# A nanobody against an HTH cro/C1-type domain protein

The target was a helix-turn-helix (HTH) cro/C1-type domain-containing protein from Sphingobacteriaceae, possibly just one domain of it. The site comprised a proline-rich, partly acidic stretch and the helices on either side.

Target sequence: MAVHQGDIIERVIRRQGHSLTDLAKLTGVNRRSIYNWFLQPKLKPENIIKIGQAIHHDFSVEFPAQFVPEDFIVPEKPAMVKEETFDAWKEKYIDLLERYNLLLRIANGEVQVPAMHLKSENSASDLIAGS

Starting nanobody: QVQLQESGGGLVQPGGSLRLSCAASGSIFSLLVFGWYRQVPGKERELVATITSRGRTHFADSARGRFTISRGNAKNTVYLQMNNLKPEDTAVYYCWSRLPGNPENPTWGQGTQVTVSS

A model of the two together, with the target as the first chain:
Amino acid sequence: MAVHQGDIIERVIRRQGHSLTDLAKLTGVNRRSIYNWFLQPKLKPENIIKIGQAIHHDFSVEFPAQFVPEDFIVPEKPAMVKEETFDAWKEKYIDLLERYNLLLRIANGEVQVPAMHLKSENSASDLIAGS
Amino acid sequence: QVQLQESGGGLVQPGGSLRLSCAASGSIFSLLVFGWYRQVPGKERELVATITSRGRTHFADSARGRFTISRGNAKNTVYLQMNNLKPEDTAVYYCWSRLPGNPENPTWGQGTQVTVSS
Repeated sequence: MAVHQGDIIERVIRRQGHSLTDLAKLTGVNRRSIYNWFLQPKLKPENIIKIGQAIHHDFSVEFPAQFVPEDFIVPEKPAMVKEETFDAWKEKYIDLLERYNLLLRIANGEVQVPAMHLKSENSASDLIAGS
Repeated sequence: QVQLQESGGGLVQPGGSLRLSCAASGSIFSLLVFGWYRQVPGKERELVATITSRGRTHFADSARGRFTISRGNAKNTVYLQMNNLKPEDTAVYYCWSRLPGNPENPTWGQGTQVTVSS
């Protein structure tokens, strides 16, 4: 049984009322690439997932041997997904405090920000010593 | 990382039954999609069955009606119950798993031999 994935996917997108321009915007790829996908009998699985997530459609209905419904749930990325250790979190916290302290010193007139050099190449020791 | 270990293969007579197990290590068992592929020498691997984290199943036509797939939450194990086995079911059976949304990066087990002959 030959299945033309591009035709099926295009039919679903059209049925939902999405234009190629809307789909391009939602997926982040150009419109010509999307049109070429519809001509292909077999698409890369990643692209099918991208389309389904963008239009909120579960393509495991159309392609049950290849996908599961969970493939098309838009992933959430909570802070704990980063899997940072306590030490890594502590280092980020310390870095934030150091930046906040620098901003306070600038606001209080303790440190002058050079107009031409924001990378602190020649001013790093001056910032430390002059404060 | 997830590691998969299959067991339960062996020799069985036509019409018999076997239950394959796929034990998964790691803390993310409840998030994974699991499935079974089989491979006959000289042929490509073919899908047998899948089961999602929510328990939705899919079966290849050759397996539908004879095989069932299930998850044992307490033991981090996926089972393939194979009934009414035929000589055509003789193959190496591989467990696999993947995260949803990541179909190109499955983890495979080592395989377990199932032989159906008199």

Residues are numbered sequentially along each chain, not by an antibody scheme. All structures and binding effects described here were computed, not measured. Each round mutated the best design so far.

## The CDR loops and the acidic stretch

Round 1 introduced I28R/S53P/R56N/G101A across all three CDRs of the starting nanobody, which had no reliably modelled position on the target. Predicted binding was improved, and all four mutations were carried forward. P53 rested on target E70, N56 grazed target P69 and E70, and A101 lay against target D71 with a backbone hydrogen bond to it. R28 found no lasting partner. Adding a proline and removing a glycine may have stiffened the loops, but no one mutation could be credited.

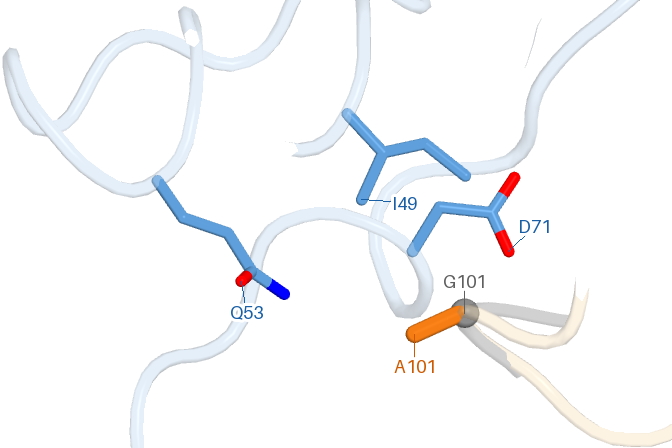
G101A beside target I49, Q53 and D71, with the old side chain gray, the new one orange and target residues blue. In every panel, a dashed line is a polar contact in that particular model; a bond that most other predictions lack is treated as absent in the text.

Round 2 tested T52V in CDR2, where threonine touched target V68 and E70 and hydrogen-bonded to E70. The mutation was predicted to diminish binding and was dropped. Valine kept both contacts but lacked the hydroxyl for the hydrogen bond, the likely cost. As the nanobody shifted, its R54 traded a backbone hydrogen bond and packing with target E70 for a salt bridge.

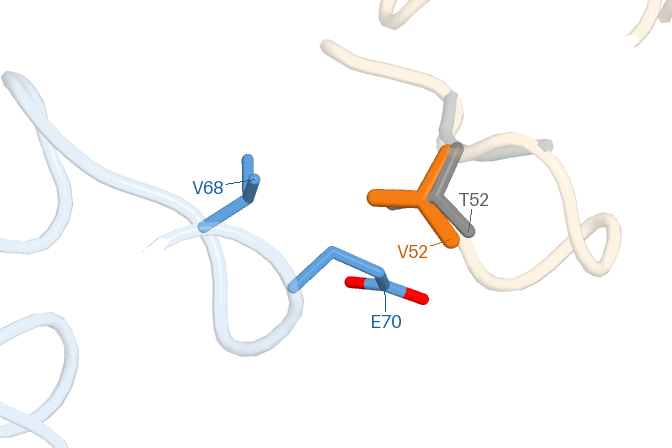
T52V beside target V68 and E70.

In round 3, P100K replaced a CDR3 proline that leaned on target E70. Predicted binding was sharply reduced, and the variant, which could not be placed reliably, was discarded. Lysine might seem suited to an acidic neighbor, but the proline's ring and backbone restraint probably mattered more.

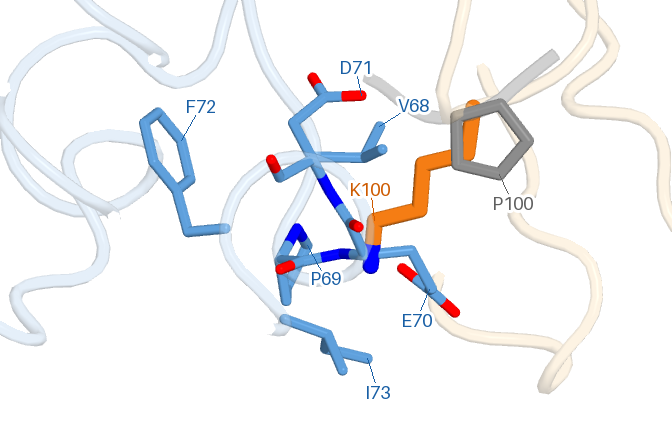
P100K near target V68, P69, E70 and D71.

Round 4 combined T52N/R54S/P100G/P103Q. Binder T52, R54 and P100 all touched target E70, the first two also through hydrogen bonds, while P103 brushed target E46. The set was expected to reduce affinity greatly and was not kept. No dependable complex emerged, perhaps because three contacts with E70 were disturbed at once.

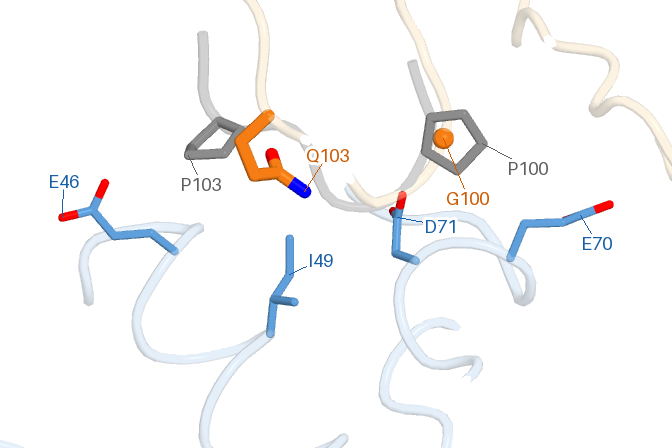
P103Q and P100G near target E46, I49, E70 and D71.

Round 5 made P103G alone, at the CDR3 proline that only skimmed target E46. Predicted binding was reduced, so proline stayed. The binding geometry became uncertain, which so faint a contact could hardly explain. Glycine may have left the loop too flexible.

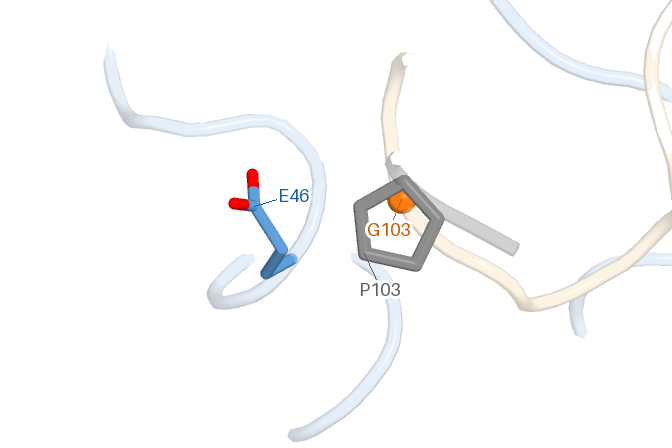
P103G beside target E46.

Round 6 paired T52F/A101V, altering the threonine on target V68 and E70 and the alanine on target D71. This was predicted to diminish binding severely and was rejected. The model offered no trustworthy arrangement. The missing hydroxyl, the aromatic bulk or valine's branching could each have contributed.

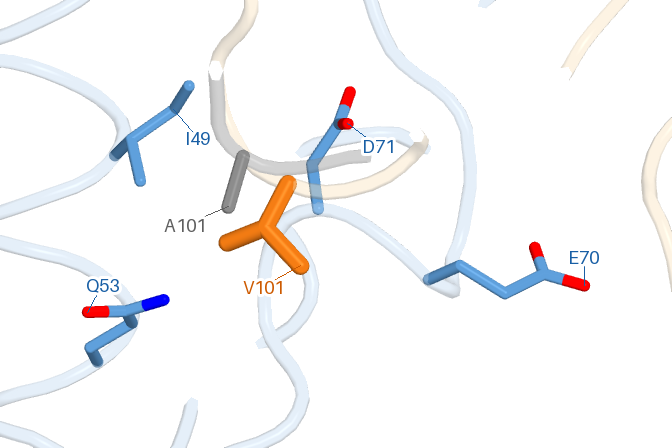
A101V near target I49, Q53, E70 and D71.

## CDR2 along target residues 64 to 70

Round 7 tried T50G/T52S. Binder T50 lightly touched target V68, and T52 contacted V68 while hydrogen-bonding to E70. Predicted binding was essentially unchanged, and the pair was not adopted. G50 made no steady contact, whereas S52 retained the V68 contact and the hydrogen bond. The nanobody shifted, bringing its N56 onto target P69 and its R98 into a hydrogen bond with the backbone of target Q66.

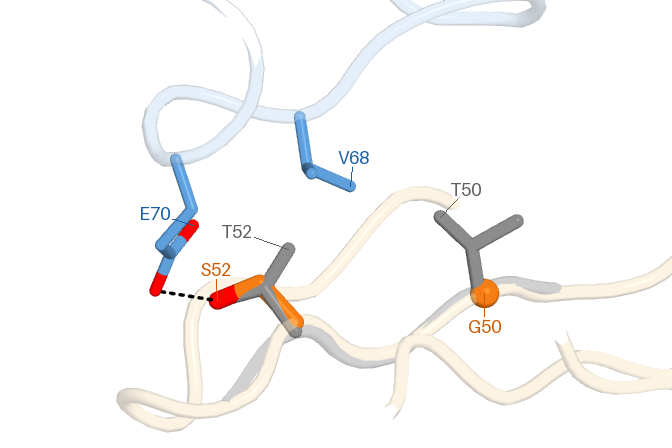
T52S and T50G beside target V68 and E70.

In round 8, H58M exchanged a CDR2 histidine that lay against target P64. The swap was expected to reduce affinity and was set aside. With methionine, the nanobody's placement was unclear, suggesting that a flexible chain could not substitute for a flat ring against the proline.

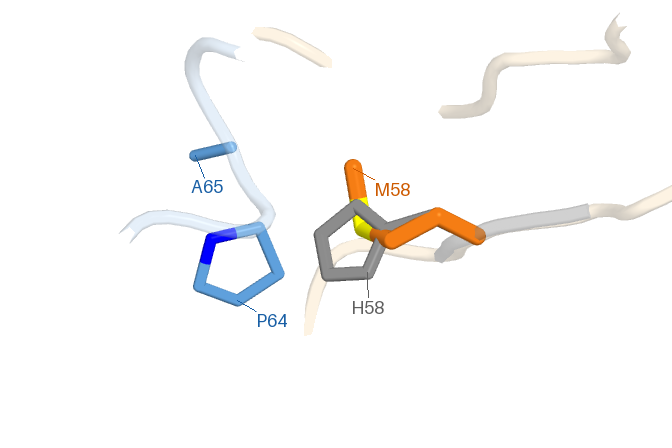
H58M near target P64 and A65.

Round 9 took T52S by itself, again at the threonine touching target V68 and E70. It was predicted to boost binding and joined the best design so far. Serine kept the V68 contact and the E70 hydrogen bond, and the contacts of binder N56 and R98 seen in round 7 reappeared. Shedding a methyl while retaining the hydroxyl probably let the loop settle more favorably. By comparison, T50G appeared to have cancelled this benefit.

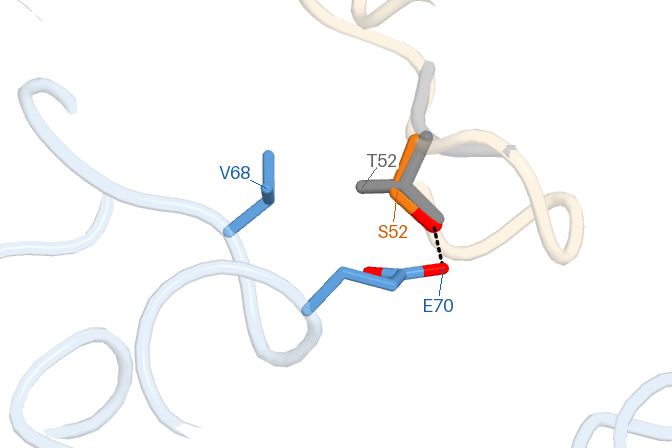
T52S beside target V68 and E70.

Round 10 examined H58D, with the histidine now resting on target P64 and A65. Predicted binding was strongly reduced, and histidine was retained. No convincing complex was found. Aspartate probably covered this nonpolar patch poorly, and it brought negative charge toward an already acidic stretch.

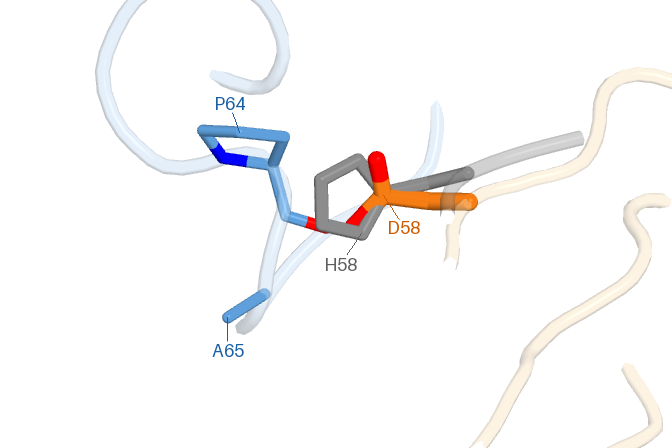
H58D near target P64 and A65.

## CDR2 and CDR3 around target E70 and D71

Round 11 introduced P53N/N56I/P100Y/A101Y. Both binder prolines touched target E70, N56 lay on target P69, and the A101 backbone bonded to target D71. A large loss of affinity was predicted, and the set was abandoned. The variant had no well-defined placement. Lost proline rigidity or crowding by two tyrosines were plausible, inseparable causes.

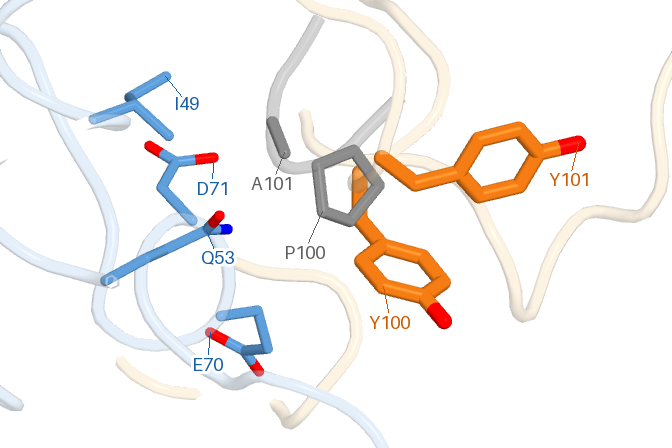
A101Y and P100Y near target I49, Q53, E70 and D71.

Round 12 applied P53S/N56T/H58R/A101G to residues contacting target E70, P69, the P64–A65 patch and D71, respectively. These mutations were predicted to diminish binding greatly, and none was kept. The nanobody again could not be positioned with confidence. Undoing two mutations from round 1 may have loosened the loops, although the other two could also have been responsible.

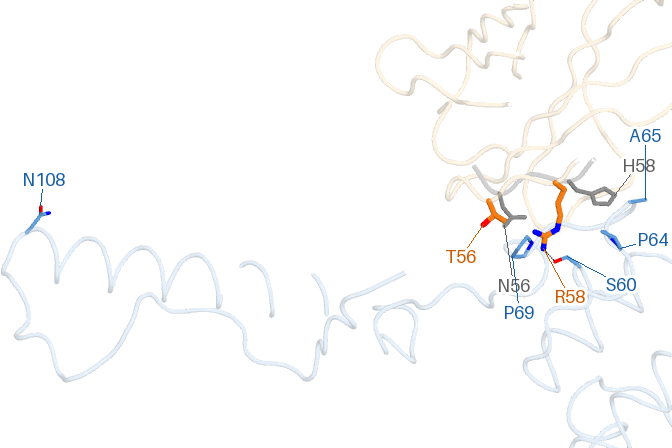
H58R and N56T near target S60, P64, A65 and P69.

In round 13, P53F/R54K changed two CDR2 neighbors lying against target E70, with R54 also bonded to it through the backbone. Predicted binding was much reduced, so the pair was discarded. K54 preserved the arginine's contacts and F53 additionally reached target L97 and N101, but the nanobody moved and its N56 left target P69. The added contacts apparently did not compensate for the altered fit.

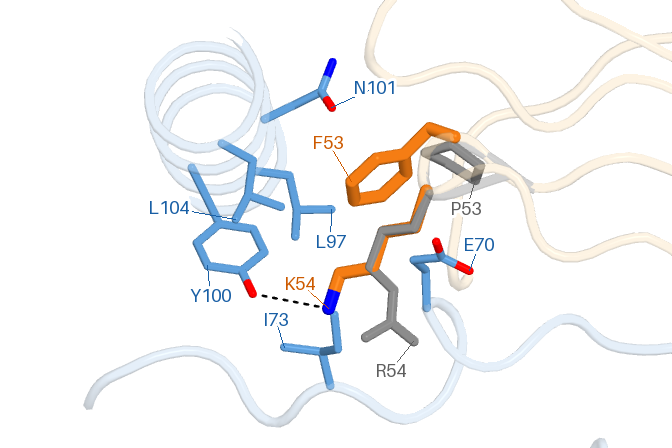
R54K and P53F near target E70, I73, L97 and N101.

Round 14 combined S52G/G55S/A101D/P103I. Binder S52 engaged target V68 and E70, G55 had no steady partner, A101 bonded to target D71, and P103 now sat on target P45 and I49. The combination was expected to reduce affinity substantially and went no further. I103 added target F67, D101 kept the backbone bond, and S55 remained without a partner. However, G52 lost the E70 hydrogen bond and only grazed V68. In the shifted complex, binder R54 lost its bond to E70 and N56 left P69. A weakened CDR2 grip and an aspartate beside D71 were both plausible penalties.

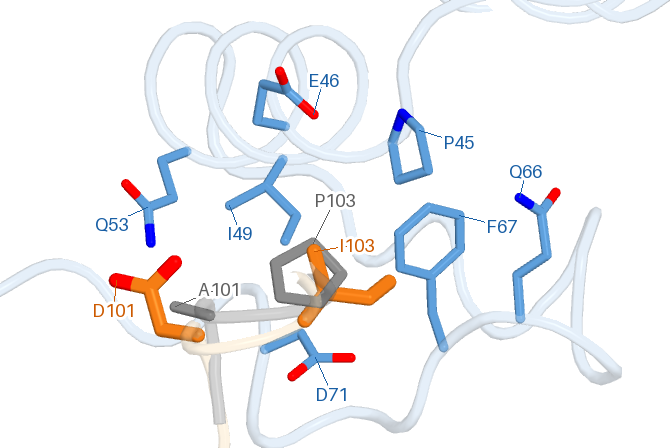
P103I and A101D near target P45, I49, F67 and D71.

Round 15 tested A101N at the alanine whose backbone bonded to target D71. Predicted binding was about the same, and alanine stayed. With a shift in position, asparagine kept that bond, touched D71 and hydrogen-bonded to target Q53. The new bond may merely have repaid the cost of displacing water from polar groups.

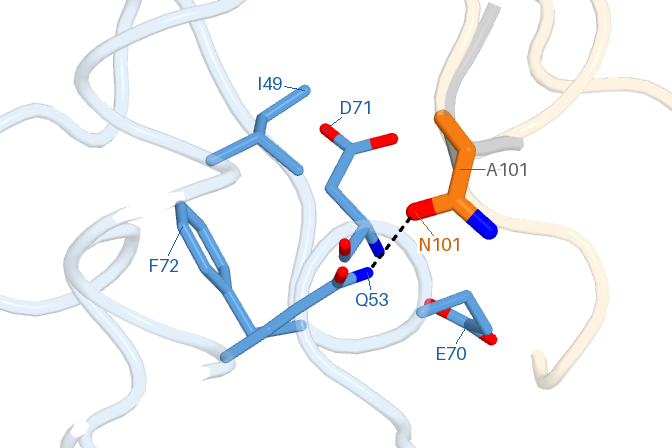
A101N near target I49, Q53, E70 and D71.

## CDR3, CDR2 and the flanking surfaces

In round 16, P100V/P103D replaced the CDR3 prolines resting on target E70 and on target P45 and I49. The pair was predicted to diminish binding and was left behind. The nanobody shifted, with V100 still on E70 and D103 touching P45 but not I49. Lost rigidity, lost nonpolar contact or a negative charge near target E46 might have been responsible.

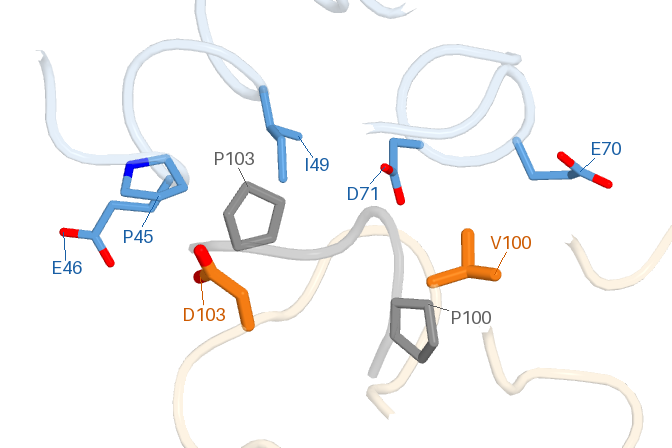
P103D and P100V near target P45, E46, I49 and E70.

Round 17 paired H58R/A101G, at the histidine on target P64 and A65 and the alanine bonded to target D71. Predicted binding was heavily reduced, and neither was retained. In a shifted complex, R58 hydrogen-bonded to target S60 and touched P64 and P69 but left A65, while G101 kept the backbone bond. Losing the ring or loosening CDR3 may have outweighed the new contacts.

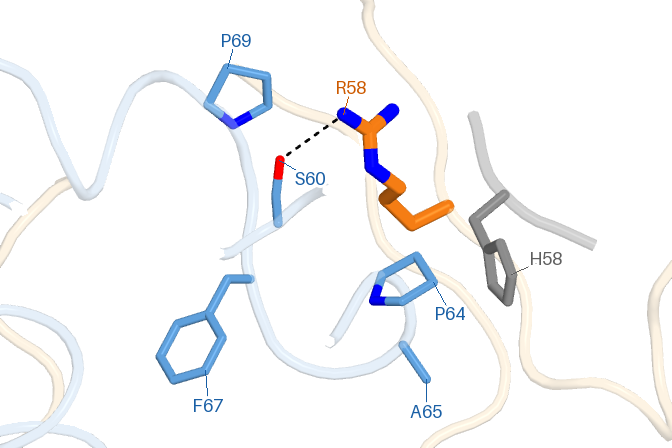
H58R near target S60, P64, A65 and P69.

Round 18 made T50M/N102L. In CDR2, T50 only brushed target P64, and in CDR3, N102 had no lasting contact. The pair was expected to enhance affinity greatly and was adopted. M50 settled on target A65, and L102 nestled against target W89 and Y93. As the nanobody shifted, its R28 met target I94 and E98 and formed a salt bridge with D95. Burying more nonpolar surface and engaging CDR1 probably both helped, although the two mutations were not tested separately.

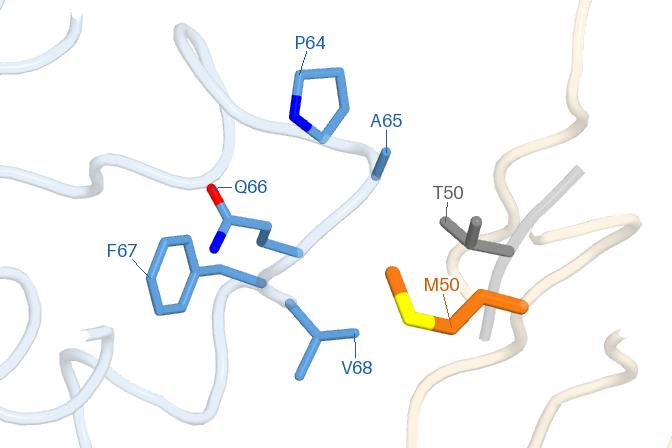
T50M beside target P64, A65, Q66, F67 and V68.

## The whole interface

The best design overall carried I28R/T50M/T52S/S53P/R56N/G101A/N102L. Its interface was modelled with confidence, and its predicted binding was greatly improved over the start.

Final nanobody: QVQLQESGGGLVQPGGSLRLSCAASGSRFSLLVFGWYRQVPGKERELVAMISPRGNTHFADSARGRFTISRGNAKNTVYLQMNNLKPEDTAVYYCWSRLPALPENPTWGQGTQVTVSS

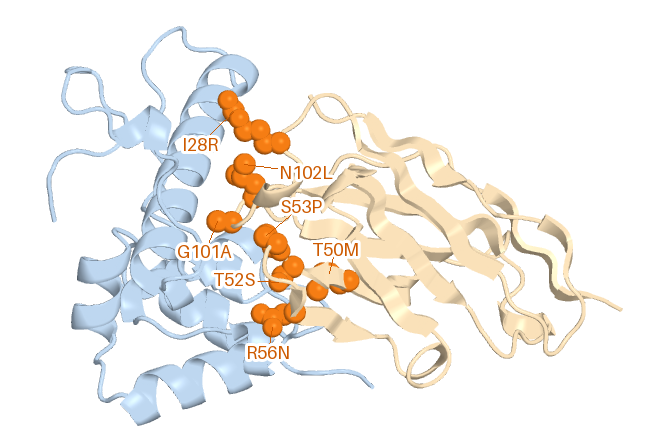
The final complex, with the target pale blue, the binder pale orange and side chains that differ from the start as orange spheres.

Against this target, the predictions favored a small hydroxyl side chain at binder position 52, bonded to target E70 amid P53, R54 and P100. They favored histidine at 58 against target P64 and A65, and prolines at 100 and 103, the latter on target P45 and I49. Position 101 bonded to target D71 through its backbone and accepted alanine or asparagine.

Nonpolar residues at binder positions 50 and 102 were favored as a pair, covering target A65 and the aromatic W89 and Y93, while binder L31 and L99 lay along the same helix as those aromatics. Arginines complemented the target's acids in the final model, binder R28 pairing with D95 and E98, and binder R98 with D71.

The predictions argued against losing the hydroxyl at 52, replacing H58 or removing the CDR3 prolines. Variants that added aspartate or large aromatics at the interface also fared poorly, though mostly alongside other mutations, and extra contacts alone did not ensure better predicted binding.